Mutating a minibinder against a mycobacterial ANTAR domain protein

The target is an ANTAR domain-containing protein from Mycobacterium, possibly just one domain of it: MLDATDAVVGASGHYIDLTDVLEQGHRDNLDKTLPKLFEARAVIEQAKGALRLVYGMNEEQAFKLLQWRSQENNTKLRALANRLVAELDSLTEVTSALRTEFDHLIMTVHERVNHRS

The starting binder has 64 residues and two helices: MSKKEELEIAKIIIEAILIIQLIKVYIAKKSGASEEKIRELEREYAETKWAGQDVLDEMEEEIQ

Backbone model:
């Protein structure tokens, strides 16, 4: 059993290493693709959020507006959304009334999570 | 792994995700889920489809 035990332990260790390599290989491909997909979705959601605030549109309308501008100008949707969000930083003027309303909102909205009315 | 092989694997991964989302829509319709829930699932599918195509197009451009 020393050699058989070493062979079994060695084979088990080798099996573990092979399993780790195969899992890591699949994991590496998922780790490359899924973040790209999620990031593309995330930047669009940021742009949609801005459009909902500014124009009062719902999520479907915001997405369709972005699609329309993307198609009309032959510009990839993620690139359009990225640029829009980046340019929001240049639109830095916020009225004191809007800021006051958002300050109140952010300080109180937790009170309405799970509220049943 | 080559860039072309990475692209082909990404296509498979994204297609699998889209199939899962279509199955969710199908099940919701067959189980009588609310119209709002069905629209939500259909929206998730549509947004994932364009995001997936955008990722794949970007990867193809890097190969070109």

The site is mostly helical. The target offers hydrophobic side chains such as L18, V21, L30, L37, F63 and L77, interspersed with basic ones, including K32, R41, K48, K76 and R78, and a few acids such as E45 and E60. All structures and binding changes here are computed, not measured. The model cannot place the starting binder on the target with confidence, so we begin with a lead that has no contacts to inspect.

1. The I19->L mutant is predicted to bind about as well as the starting design. This swaps one aliphatic isomer for another in the binder's first helix. Neither version docks convincingly, so there is no interface to interpret, and the starting design remains the current lead.

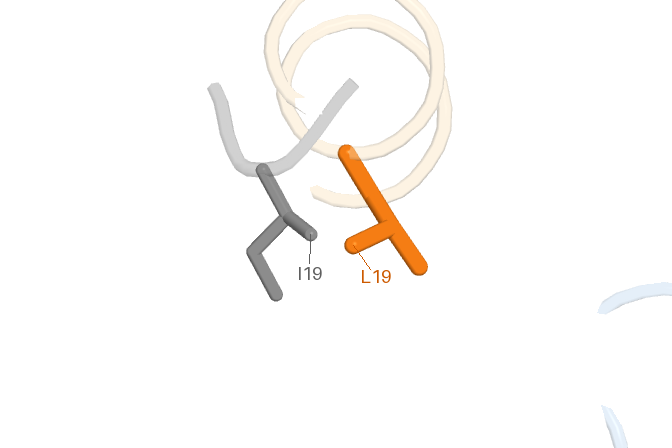
The I19->L mutation, with no target residue near enough to draw; close-ups show old side chains in gray, new ones in orange and target residues in blue. Each close-up shows one of several predicted models, with close polar atoms joined by dashes; only those that persist from model to model count as bonds in the text.

2. With E6->Q in the first helix and D54->G, E58->A and E61->R in the second, predicted binding drops. Stripping four acids from the binder may be unhelpful against so basic a site, but neither design has a reliable placement to support that idea. We keep the current lead.

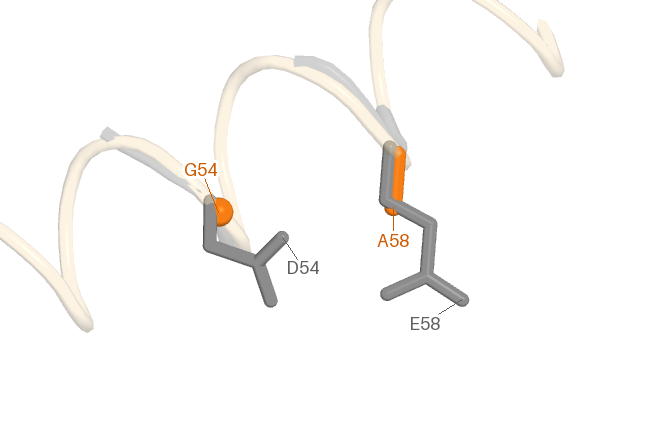
D54->G and E58->A, with the old binder superimposed on the new and no target residue within drawing range.

3. After E61->M, the binder is expected to bind as before. A hydrophobic side chain replaces an acid near the end of the second helix, and the binding mode is still unresolved. The mutation is not kept.

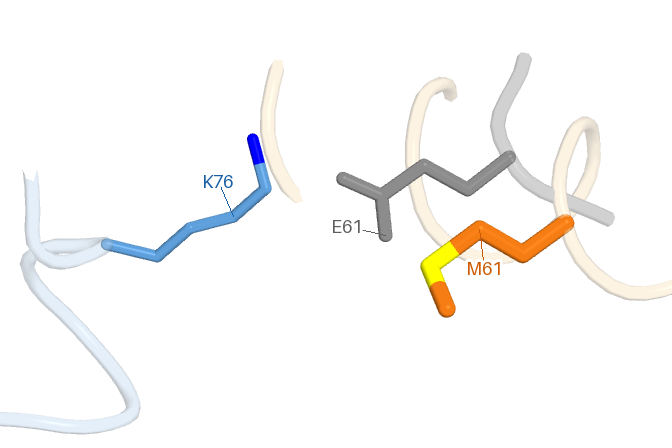
E61->M beside target K76.

4. The W50->E mutant is predicted to bind more avidly than the current lead. The binder now has a well-defined position, with E50, in its second helix, lying against target L77. This single mutation owns the gain. My reading is that the bulky indole obstructed docking, whereas a flexible glutamate can rest its methylenes on the leucine and leave its charge exposed. This becomes the current lead.

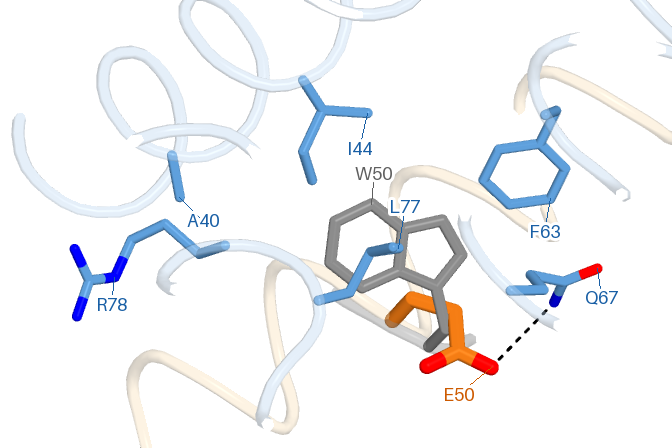
W50->E among target A40, I44, F63, Q67, L77 and R78.

5. Given I9->F, E44->M, E47->K and D57->E, modelled binding falls. In the current lead, binder E44 and E47 both form salt bridges with target R41, and E47 also pairs with target K48. Binder I9 touches target N29, and binder D57 touches target K76. The mutant no longer docks reliably and is dropped. I suspect the removal of one acid and reversal of another beside the arginine, though the four effects cannot be separated.

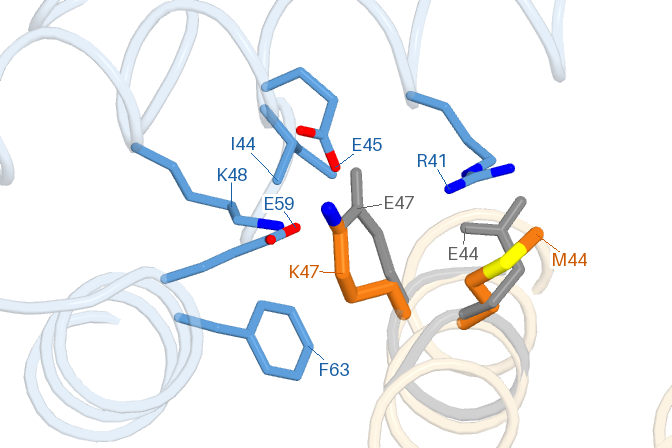
E47->K and E44->M, overlaid on the earlier complex near target R41, E45, K48 and F63.

6. After I9->M, I23->N, K30->R and E44->D, the binder is predicted to bind tighter. Binder M9 keeps the contact with target N29 and adds target H26, while the shorter D44 preserves the salt bridge to target R41. Binder positions 23 and 30 make no persistent contact before or after. Methionine's reach is a plausible contributor, but it is not tested alone. All four mutations go forward.

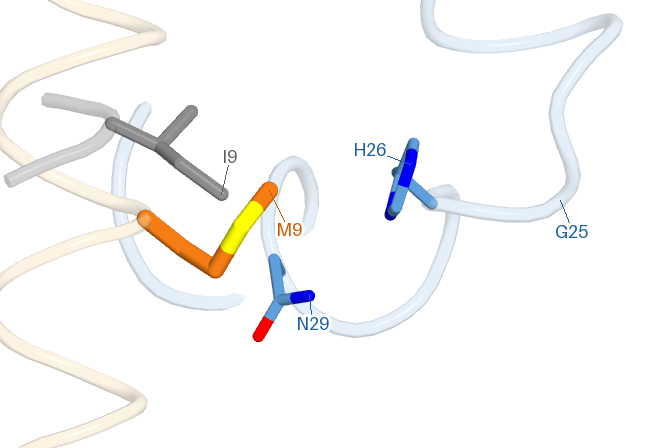
I9->M near target G25, H26 and N29.

7. The mutant carrying E6->Q, I17->V, E47->W and V55->G is expected to bind far less avidly than the current lead. It removes the charges that pair binder E6 with target K32 and binder E47 with target R41 and K48. It also trims binder I17, which grazes target L34 and L37, and binder V55, which rests on target K36. Lost salt bridges and a helix-weakening glycine could both explain why no clear binding mode survives. None is kept.

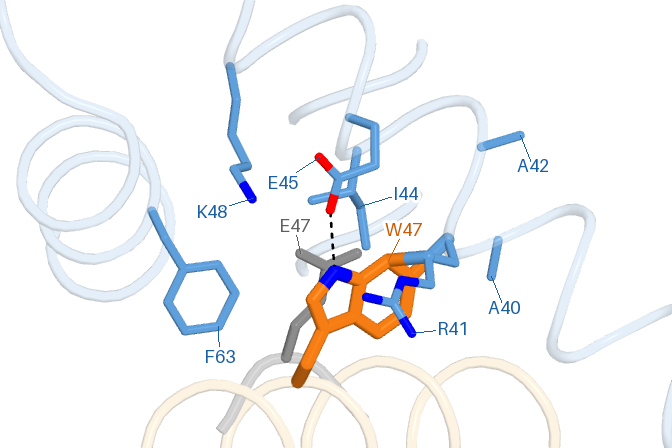
E47->W amid target R41, I44, E45, K48 and F63.

8. With Q21->K, D44->Q, A46->G and E50->D, predicted binding drops sharply. Target R41 loses its acidic partner at binder position 44 and may face a lysine where binder Q21 only brushed it. Binder A46 and E50, which sit against target F63 and L77 respectively, both get shorter. Charge pairing and packing probably suffer together, although the mutant's placement is too uncertain to check. The current lead stands.

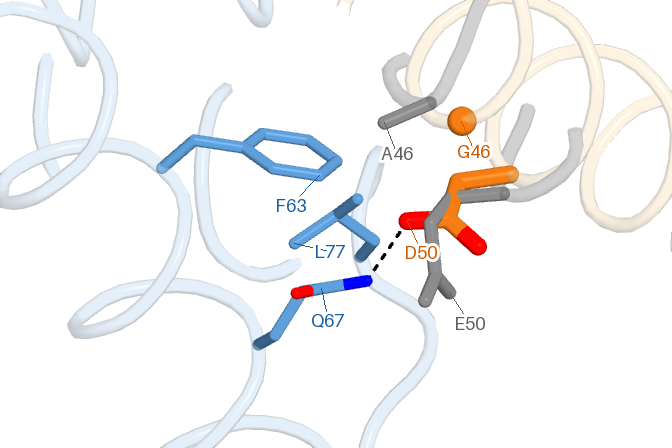
E50->D and A46->G with target F63, Q67 and L77.

9. After I20->M, D54->F, E58->K and E61->Q, the binder is expected to bind more loosely. Binder I20 has no regular partner, but all three acids do. Binder D54 lies against target K76 and R78 and hydrogen-bonds to the latter's backbone, while binder E58 and E61 pair with target R78 and K76 respectively. Losing this acidic stretch may be why the mutant fails to dock clearly. We set it aside.

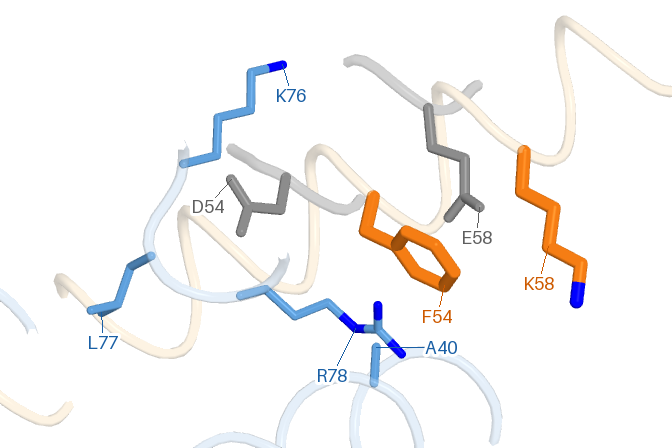
D54->F and E58->K near target A40, K76, L77 and R78.

10. The N23->Q, I27->L, A51->Q and G52->A mutant is predicted to bind much less avidly than the current lead. Binder N23 and I27 make no lasting contact, whereas binder A51 sits against target A40 and R41, and binder G52 skims target L37. Larger residues at these close approaches may hold the helices apart, but there is no trustworthy mutant complex to confirm it. The current lead is unchanged.

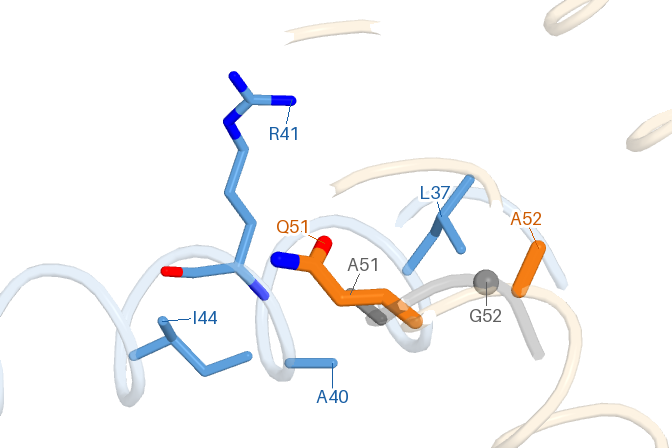
A51->Q and G52->A with target L37, A40, R41 and I44.

11. Given A16->G, R30->K, E50->S and E61->N, computed binding declines. Of the original binder residues, only E50 and E61 consistently engage the target, through packing with L77 and a salt bridge to K76 respectively. Serine may be too short for that packing, and glycine may loosen the first helix. The mutant cannot be placed reliably and is not retained.

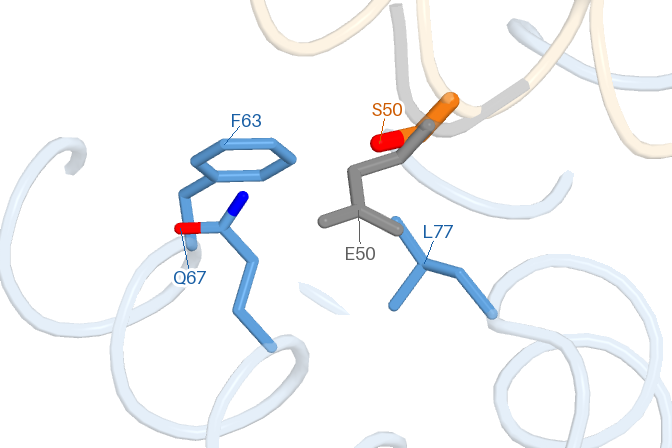
E50->S beside target F63, Q67 and L77.

12. After T48->Q, the binder is predicted to hold the target more loosely. Binder T48, in the second helix, contacts target L37 and hydrogen-bonds to target R41; with glutamine, the docking becomes uncertain. Glutamine can hydrogen-bond too, so I infer that threonine's compact pairing of methyl and hydroxyl is what suits this spot. Threonine stays.

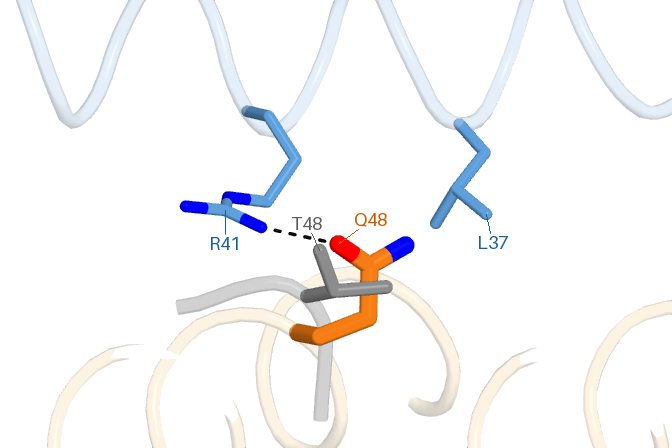
T48->Q with target L37 and R41.

13. The A10->T, I13->E, E47->D and T48->D mutant is predicted to bind far less avidly than the current lead. Binder A10 meets target T33, and binder I13 nestles among target N29, L30 and T33. The mutations put charges where binder I13 and T48 touched leucines, and shorten the acid that reached target R41 and K48. Any of these could account for the loss of a defined complex, and none goes forward.

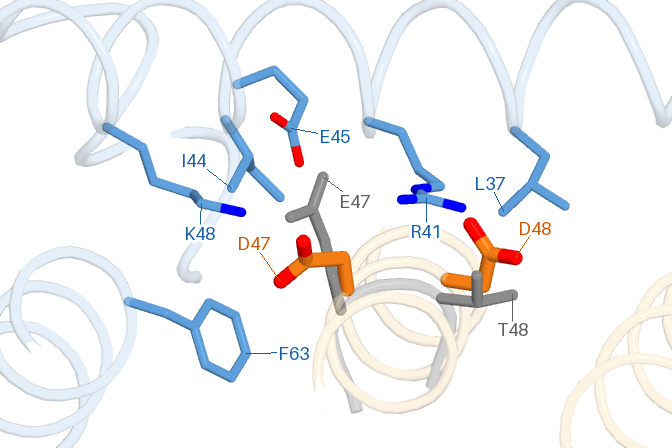
E47->D and T48->D, overlaid on the earlier complex near target L37, R41, E45 and K48.

14. With I12->E, Y26->F, R30->K and E61->K, predicted binding stays level. Binder position 12, previously unengaged, gains a hydrogen bond to target H26, while position 61 loses its salt bridge to target K76. Binder positions 26 and 30 remain off the interface. Elsewhere, binder I20 picks up target I16, and binder N23 hydrogen-bonds to the backbone of target H14. The changes may cancel, or each may matter little. We keep the current lead.

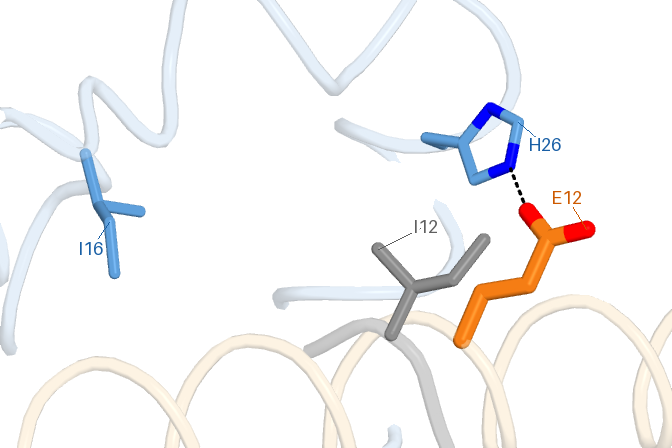
I12->E near target I16 and H26.

15. After R43->I, the binder is expected to bind tighter. Binder R43, in the second helix, forms a salt bridge with target E59 and leans on target E60. Isoleucine gives up the bridge, keeps the E60 contact and adds target F63. Covering that aromatic ring appears to be worth more than the ion pair. This mutant becomes the current lead.

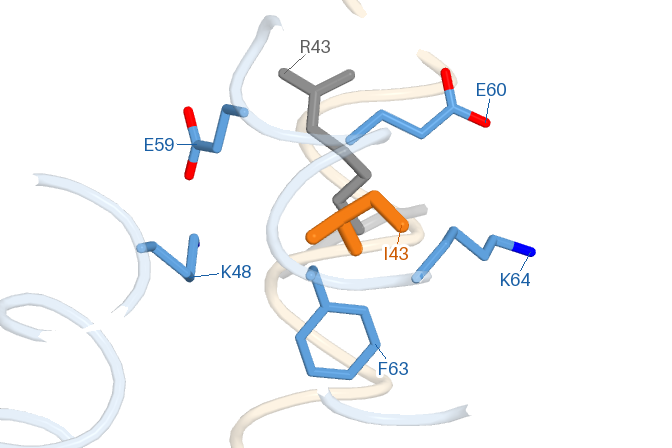
R43->I among target K48, E59, E60, F63 and K64.

16. The I19->A mutant is predicted to bind about as well as the current lead. Binder I19 touches target H14, and alanine has no consistent partner, so that contact seems dispensable. The current lead stays as it is.

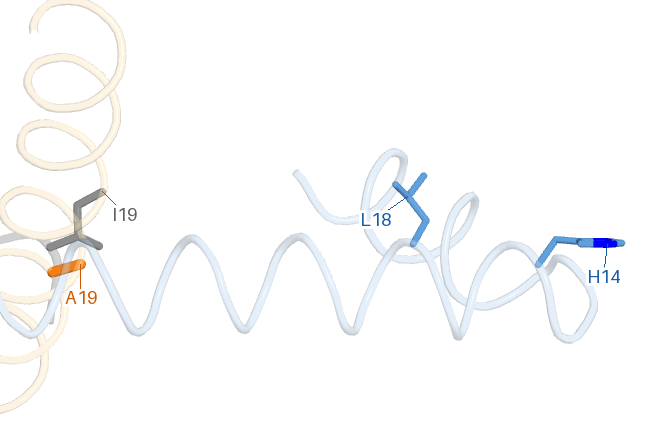
I19->A with target H14 and L18.

17. Given M1->Q, I19->A, I20->M and I63->A, modelled binding rises. Binder M20 reaches target L2 and L18, where isoleucine had no stable contact. Nearby, binder A16 now meets target D17, and binder I17 meets target L18. Binder position 1 releases target N29, position 19 trades target H14 for a glancing touch on V8, and position 63 stays unengaged. Since I19->A alone was neutral, I favor the new hydrophobic packing around M20 as the explanation, though it is not isolated. All four mutations enter the current lead.

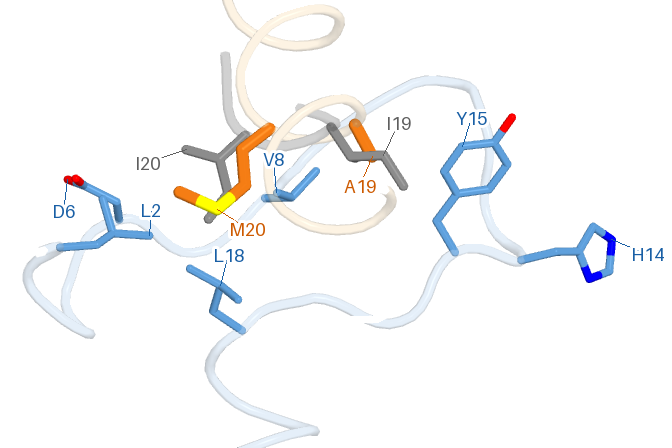
I19->A and I20->M near target L2, V8, H14 and L18.

18. After E61->A, the binder is expected to bind as before. By now binder E61 only grazes target K76, and alanine loses even that. Binder D54 also loses its hydrogen bonds to the backbone of target L77 and R78, and binder D57 its packing against target K76. The contacts do not explain why these losses cost so little. The mutation is not adopted.

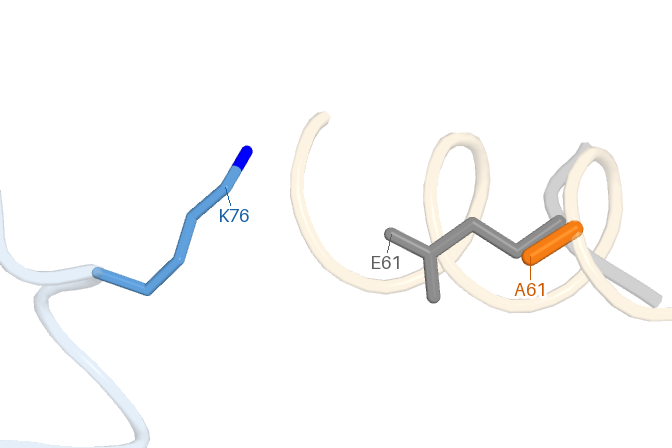
E61->A beside target K76.

19. The M9->W mutant is predicted to bind about as avidly as the current lead. Tryptophan keeps methionine's contacts with target H26 and N29 but loses target V21. Binder I17 and M20 both let go of target L18, while binder M59 gains target K36. The larger side chain seems to be accommodated without net benefit, so methionine stays.

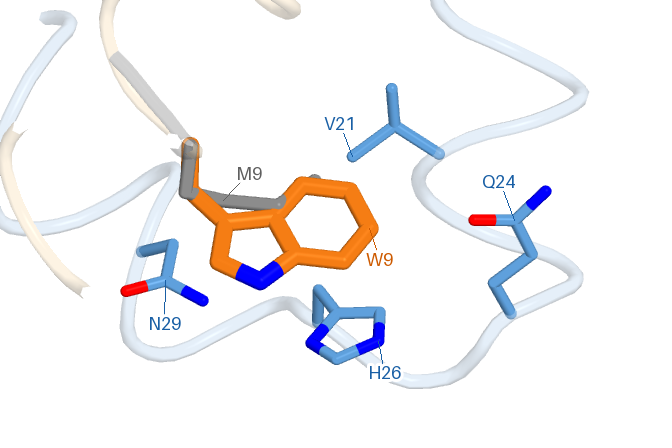
M9->W near target V21, Q24, H26 and N29.

The best design overall is mutant 17, which is predicted to bind far better than the start and has a confidently modelled interface: QSKKEELEMAKIIIEAILAMQLNKVYIAKRSGASEEKIRELEIDYAETKEAGQDVLDEMEEEAQ

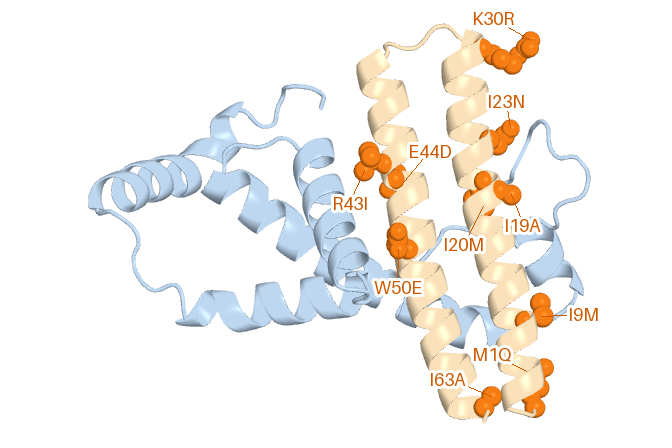
The whole final complex, with the target in pale blue, the binder in pale orange and side chains that differ from the start as orange spheres.

For this target, the predictions favor a second helix that presents acids to the basic residues. Binder D44 and E47 pair with target R41, E47 also with target K48, and binder D54, D57 and E58 face target K76 and R78. Around these, the favored binder residues are a hydrophobic isoleucine at 43 against target F63, a compact threonine at 48 against target L37 and R41, and glutamate in place of tryptophan at 50 against target L77. Those three preferences rest on single mutations; most others are inferred from grouped mutations and contacts.

On the first helix, the predictions favor a hydrophobic stripe of binder M9, I13, I17 and M20, covering target V21, L30, L37, L18 and L2, with binder E6 pairing with target K32. Binder positions 19 and 61 tolerate varied side chains, and position 9 accepts tryptophan. The predictions argue against removing or reversing the binder's central acids, putting charge at 13 or 48, enlarging the small residues at 48, 51 and 52, shortening the glutamates at 47 and 50, or adding glycines to either helix.